Student: How does a binder cover an oily patch of protein while suiting the charged side chains around its rim? The target is a MerR family transcriptional regulator from Pseudomonadota, and the design is an 89-residue minibinder.

Target: MKIGEIANAAGVTTSRIRFYEKRGIIAPAARGPNGYRDYPEDLIALLRFIEQAQGLGFTLREIASVEVRSGPHPISCAEAIGLLAKKRDAVDALIAEAEERKRRIDSLISELQESQARSED

Starting design: SDADAAQARELRGLVERLRERARRDPRYRPYERAVAEAIDASLRIISESDDEDERVLALVKLAFFLFDLRNGRYRSDEEAQEAFRRRLQ

Here is the predicted structure of the unmutated complex.
């Protein structure tokens, strides 16, 4: 497939595909006499999976830890559930940290407001 | 550094998991030499590189090379070996 066809089918930009190729993340495409790169169709499922995972905050390192299959089911449901549960736990930890910081800021604001009120009396 | 050593240990563990998966999956049997070379080269880079990004890239390149193998992208073990060597450039 030409780069534009595979980009459209996978929902990614042509620049993203060339970046992966340049870094060796995907194999270099063959070139025809007209200079067009020819990408295998089985890359569509892989590129879709990478794009979806990166949209959820997964890094390429995390994505590489999973055995991605060609075809309509890039990973099993059990593998997907396990991967997502680990990411959810990490996000929950970030939320807890943010909530704790907010509580500390609120407490300091209250202390300063009380001090201000006492000084004005 | 201690952070580099910890990351290298983690990445080596992930590469060993890929090795075990490749050992069990019959789709890799036509590519025994290519798989062995790719695994060994990746472990060497992870152990020897001072650059965190280079270590991670080695894992990523390996994982996606293995994807190409199990999809039958290459006609022979020799062709696959040559393709992997080009990916390292």
């Amino acid at each position: 497939m030409k780069i534009g066809e595979i980009a459209n089918a996978a929902g990614v930009t042509t620049s993203r595909i060339r970046f992966y190729e340049k870094r060796g993340i995907i194999a270099p495409a063959a070139r025809g006499p007209n200079g067009y790169r020819d990408y295998p169709e089985d890359l569509i499922a892989l590129l879709r999976f990478i794009e979806q995972a990166q949209g959820l905050g997964f890094t390429l390192r995390e994505i590489a830890s999973v055995e991605v299959r060609s075809g309509p089911h890039p990973i099993s449901c059990a593998e997907a559930i396990g991967l997502l549960a680990k990411k959810r736990d990490a996000v929950d930890a970030l939320i807890a940290e943010a909530e704790e910081r907010k509580r500390r800021i609120d407490s300091l604001i209250s202390e300063l407001q009380e001090s201000q009120a006492r000084s004005e009396d | 550094s201690d952070a580099d050593a910890a990351q290298a240990r983690e990445l080596r563990g992930l590469v060993e998991r890929l090795r075990e998966r490749a050992r069990r999956d019959p789709r890799y049997r036509p590519y025994e030499r290519a798989v062995a070379e790719a695994i060994d080269a990746s472990l060497r880079i992870i152990s020897e590189s001072d650059d965190e990004d280079e270590r991670v890239l080695a894992l990523v390149k390996l994982a996606f090379f293995l994807f190409d193998l199990r999809n039958g992208r290459y006609r022979s073990d020799e062709e696959a070996q040559e393709a992997f060597r080009r990916r390292l450039q």

Tutor: All structures and binding effects here are computed predictions, with nothing measured. Initially, binder helix 3 lies across the target's hydrophobic I25, L46, I50 and L60. At the rim, binder E10 pairs with target R61, and binder R27 and R70 with target E67. Each step edits the working design, the best so far, and only improvements carry forward.

Student: What does V60W+A63Y do to affinity?

Tutor: It raises predicted affinity, so both edits stay. Binder V60 touches target I25 and L60; W60 also reaches Y20 and I50. Binder Y63 keeps alanine's contact with target A64 and adds a hydrogen bond to the V66 backbone. The larger rings probably fill the surface better, though this step cannot divide the credit.

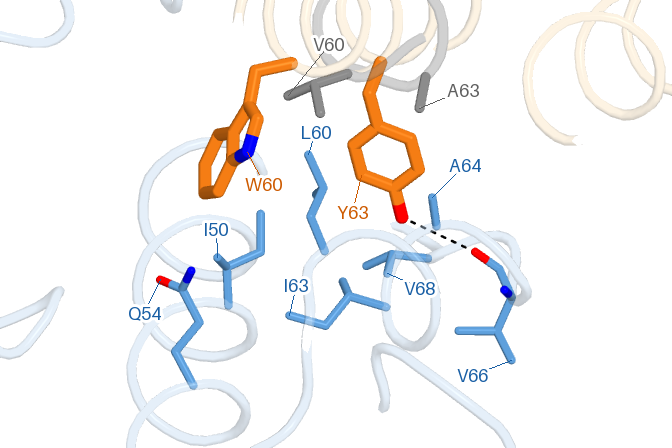
V60W+A63Y, with old side chains gray, new ones orange, and target residues, including I50, L60, A64 and V66, blue. Only one of the repeated predictions is pictured each time, with dashes for its possible hydrogen bonds; the text goes by what most predictions agree on, which may be fewer bonds.

Student: Is R21F+L57W+R70N harmful or helpful to the complex?

Tutor: Harmful, by prediction, with no reliable placement of the binder. In the working design, binder R21 hydrogen-bonds to the target's S65 backbone, L57 rests against target R23 and I25, and R70 pairs with target E67. Lost polar links or a crowded tryptophan could be responsible.

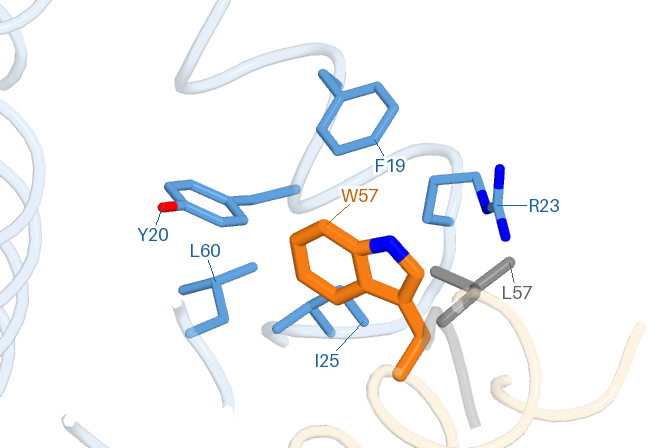
L57W beside target F19, R23 and I25.

Student: Say we engineer in L57S+R73Y. Gain, loss, or no real change?

Tutor: A predicted loss, and the new contacts are uncertain. Serine probably covers target R23 and I25 less well than leucine, while tyrosine may forfeit binder R73's hydrogen bond to the target's P28 backbone.

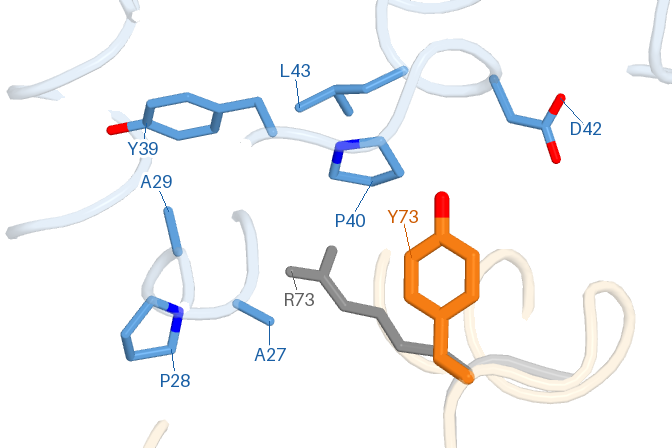
R73Y near target A27, P28 and P40.

Student: With A3G+S42T, does the binder hold on any differently?

Tutor: Not really; modelled binding is about the same. Neither position touches the target steadily, before or after, and the edits are left behind.

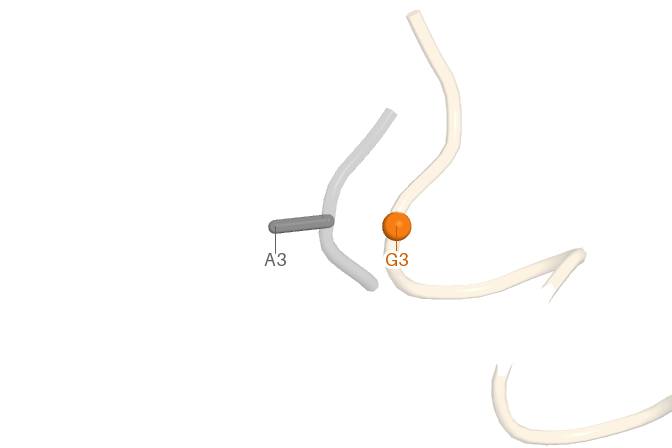
A3G, with no target residue close enough to draw.

Student: How does Y63F+D68F affect affinity?

Tutor: Predicted affinity falls sharply, leaving no trustworthy arrangement. Phenylalanine lacks the hydroxyl that presumably links binder Y63 to the target's V66 backbone. The other edit puts a bulky ring where binder D68 only grazes target A27. Either could matter.

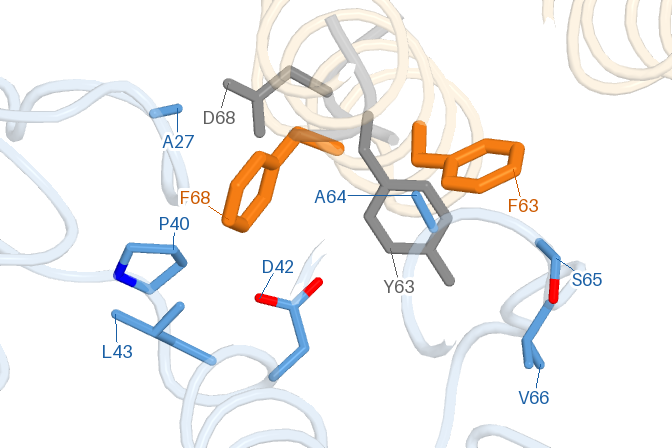
Y63F+D68F with target A27, L43, A64 and V66.

Student: Does V56I+W60Y help or harm the complex?

Tutor: Neither; it is computed as roughly neutral, so the working design stands. Binder I56 brushes target R61, where valine has no steady contact. Binder Y60 keeps target I25 and L60, losing Y20 and I50 but hydrogen-bonding to Q54. That bond may offset the smaller ring.

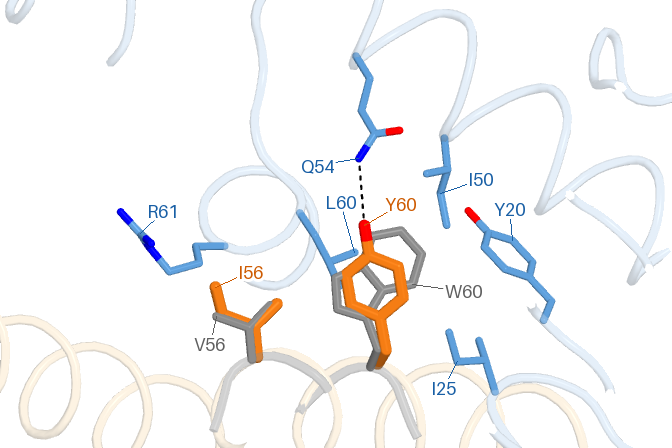
V56I+W60Y with target I25, Q54, L60 and R61.

Student: Suppose we introduce E10Q+R70E+R87E. Gain, loss, or no change?

Tutor: A large predicted loss, without a dependable pose. Binder E10 loses the charge that pairs with target R61, and R70's attraction to target E67 would become repulsion. Binder R87, which hydrogen-bonds to the target's I25 backbone, also reverses charge. Their separate costs are unknown.

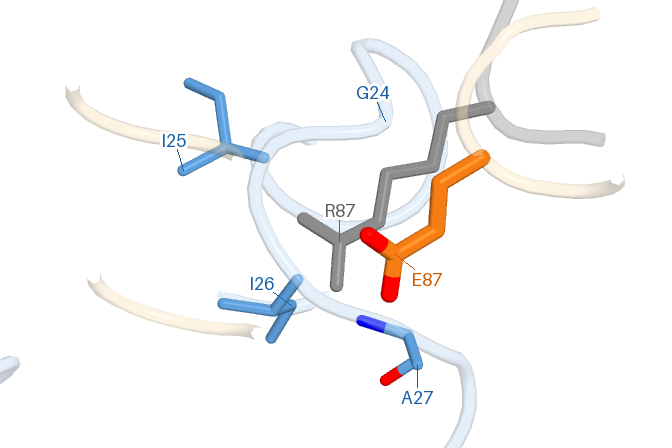
R87E beside target G24, I25 and A27.

Student: If we swap in E32L, does the grip change?

Tutor: The expected grip is much as before, so E32 stays. On binder helix 2, neither side chain makes lasting contact with the target.

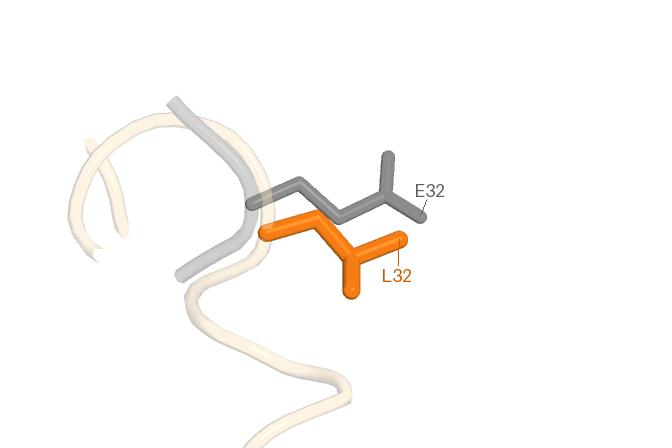
E32L, with no target residue near enough to show.

Student: What happens to affinity with F64D?

Tutor: It drops steeply in the prediction, and no convincing complex emerges. Binder F64 nestles among target I25, I26, L43, L46, L47 and I50. Aspartate would remove that packing and bury a charge among hydrocarbons, which offer nothing to replace the water it sheds.

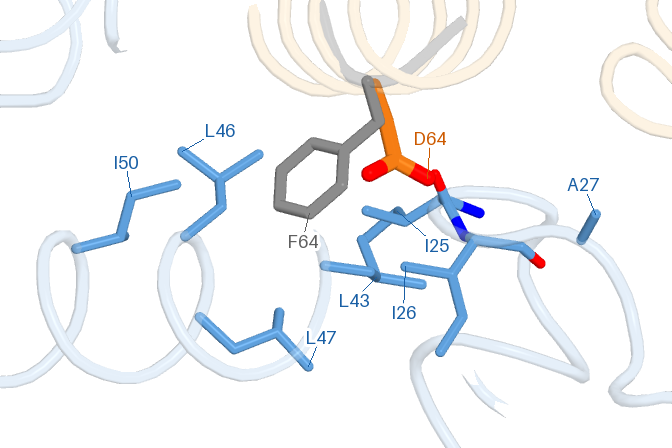
F64D laid onto the earlier design's pose, amid target I25, L43, L46 and I50.

Student: Is L14I+L59K helpful or harmful?

Tutor: Very harmful to modelled binding, with the placement unresolved. Binder L14 lies against target R61, and L59 has no steady partner, so the contacts explain little. Lysine might repel R61, or the branched isoleucine might fit poorly.

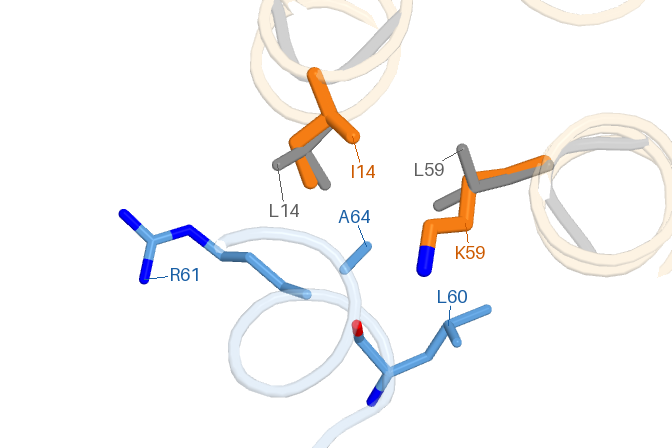
L14I+L59K laid onto the earlier design's pose, near target L60, R61 and A64.

Student: Say we make L14D alone. Does binding gain, lose, or stay level?

Tutor: A predicted gain, and D14 joins the working design. Leucine merely leans on target R61, whereas aspartate forms a salt bridge with it. An acid probably suits this spot because an opposite charge is waiting. Binder K61 also gains a hydrogen bond to the target's R23 backbone, although binder R17 now sits near the like-charged target R61.

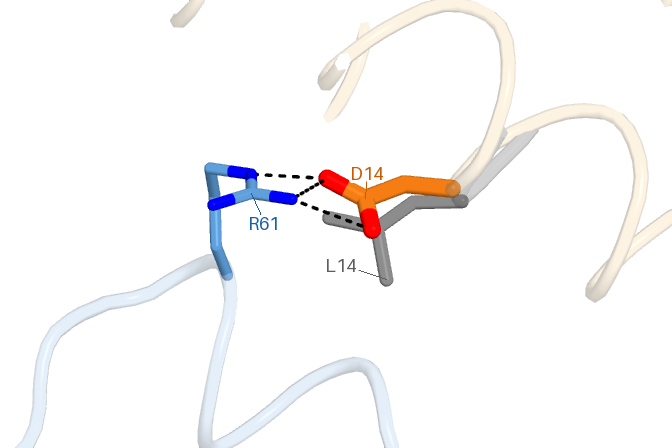
L14D beside target R61.

Student: Does the R17V+L57I+L59F variant hold on any differently?

Tutor: Yes, it is predicted to hold better, and all three edits carry forward. Binder V17 removes the positive charge near target R61 and touches A64 and S65. Binder I57 adds target F19 to leucine's R23 and I25, while position 59 moves from target R61 to L60 and A64. Less repulsion and broader packing plausibly outweigh binder Y63 losing its links to target A64 and V66.

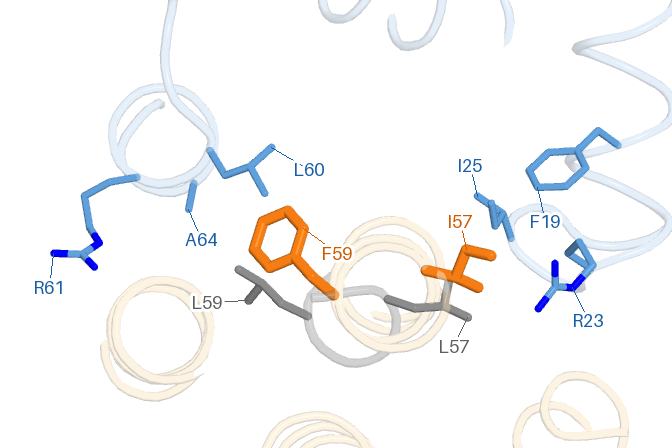
L57I+L59F with target F19, R23, I25, L60 and A64.

Student: What does D14L+E32R+R55K do to affinity?

Tutor: It reduces computed affinity. Binder L14 still touches target L60 and R61, but loses aspartate's salt bridge and hydrogen bond to R61, and binder V17 slips off target A64 and S65. Binder positions 32 and 55 have no steady contacts either way, making D14L the likeliest cause, though it is not isolated.

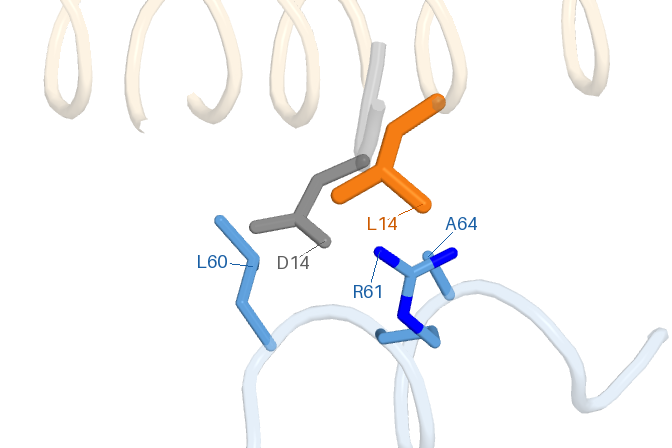
D14L near target L60, R61 and A64.

Student: Would L18F+F64V+R73P harm or help the complex?

Tutor: The prediction is severe harm, with no credible pose. Valine probably underfills the hydrophobic hollow around binder F64. However, enlarging binder L18 against target A64 could contribute, as could proline in the loop where binder R73 skims target A27 and P28.

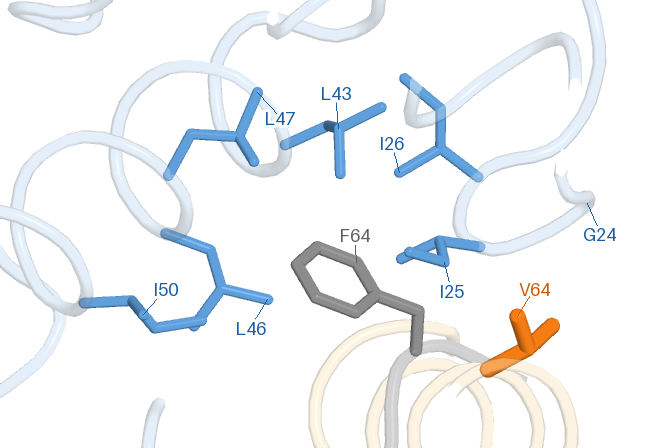
F64V laid onto the earlier design's pose, among target I25, L43, L46 and I50.

Student: Say we engineer in W60V. Gain, loss, or no real change?

Tutor: A large loss in predicted binding. Binder W60 spans target I25, I50, L60 and I63; valine retains only L60. The pose shifts, and binder D14 loses its packing against target L60 and R61. This lone edit suggests that the large ring seats the wider interface.

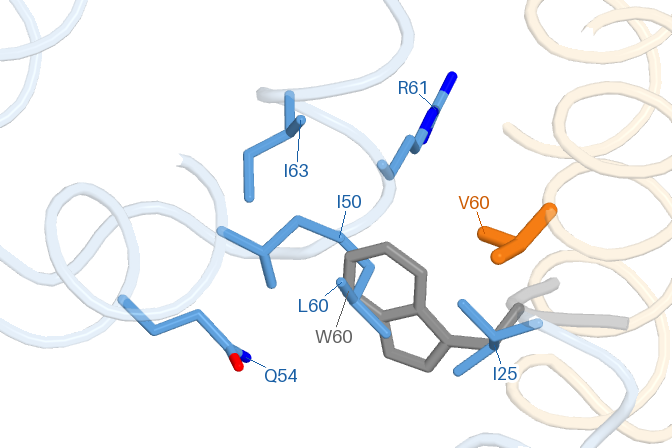
W60V with target I25, I50, L60 and I63.

Student: If we swap in D14L+L18M+F67Y, is the hold different?

Tutor: Yes, the modelled hold weakens. Binder L14 again lacks the salt bridge to target R61, and M18 loses leucine's contact with target A64. Binder Y67 keeps target L46, trades L43 for V68 and S70, and hydrogen-bonds to D42. Any benefit there seems too small to offset the losses along binder helix 1.

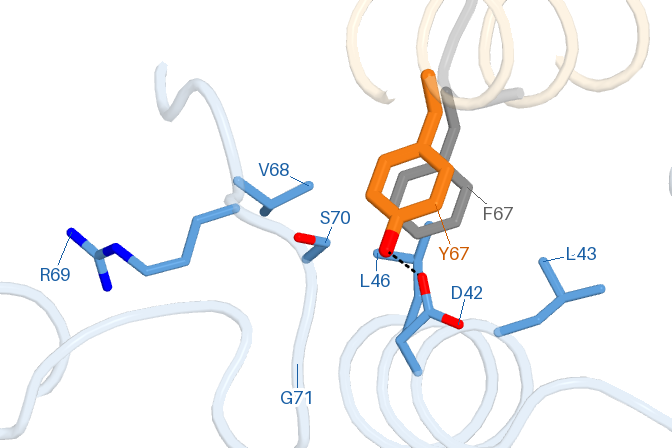
F67Y near target D42, L46, V68 and S70.

Student: How does affinity respond to R21W+K61M+R87L?

Tutor: It is predicted to fall greatly, and the binder's position becomes uncertain. Binder R21 can no longer pair with target E67. The other edits alter side chains lying against target G24 and its neighbours. Three positive charges vanish together, so no single edit takes the blame.

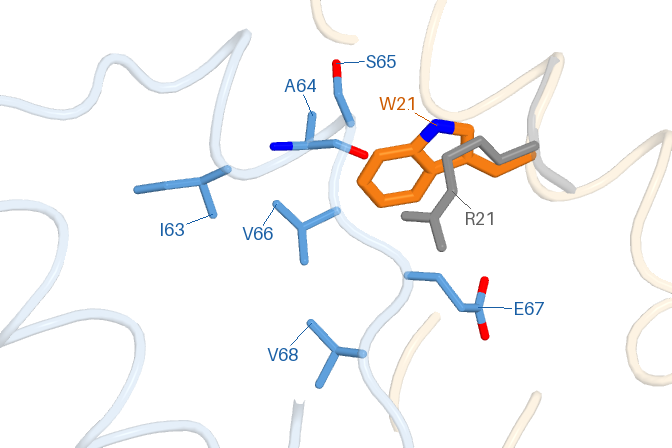
R21W laid onto the earlier design's pose, beside target S65 and E67.

Student: Is V17E+F59L+W60V harmful or helpful?

Tutor: Strongly harmful in the prediction, with no reliable pose to inspect. W60V is costly alone and may suffice. The other edits put a charge beside target A64 and S65 and shrink a side chain covering target L60 and A64.

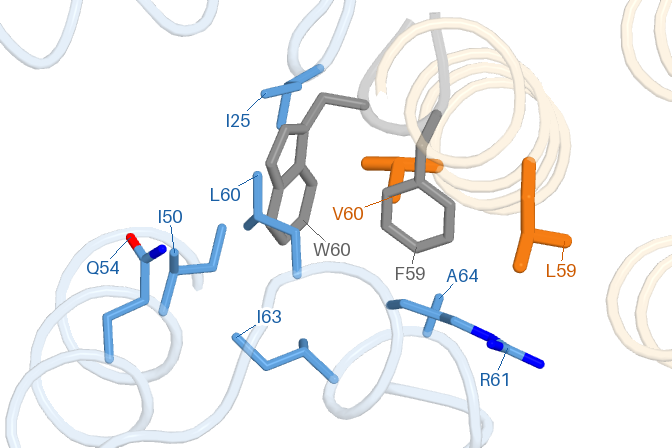
F59L+W60V with target I25, I50, L60 and A64.

Student: Which design comes out best overall?

Tutor: The one carrying L14D+R17V+L57I+L59F+V60W+A63Y. Its predicted binding is far better than the starting design's, and its interface is modelled with confidence.

Final design: SDADAAQARELRGDVEVLRERARRDPRYRPYERAVAEAIDASLRIISESDDEDERVIAFWKLYFFLFDLRNGRYRSDEEAQEAFRRRLQ

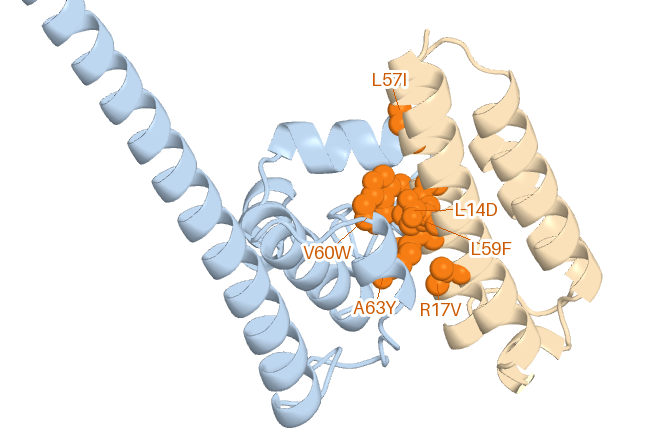
The whole final complex, with the target pale blue, the binder pale orange, and side chains that differ from the start as orange spheres.

Student: So what does this target want from a binder?

Tutor: The predictions favor an aromatic core on binder helix 3. The clearest evidence is for F64, among target I25, I26, L43, L46, L47 and I50, and for a large ring at binder position 60. Tryptophan serves there, and tyrosine does comparably alongside V56I. Binder I57, F59 and F67 extend the packing, as does Y63, which ends up against target L46, I50 and I63, though none is tested alone.

At the rim, they favor complementary charges: binder D14 and E10 facing target R61, and binder R21 and R27 facing target E67. Of these, only D14 has a step to itself. A small nonpolar residue at binder position 17 appears to suit target A64 and S65.

They argue against burying a charge at binder position 64 or shrinking position 60 to valine. More tentatively, since those edits come in groups, they disfavor removing or reversing the binder charges that pair with the target's rim.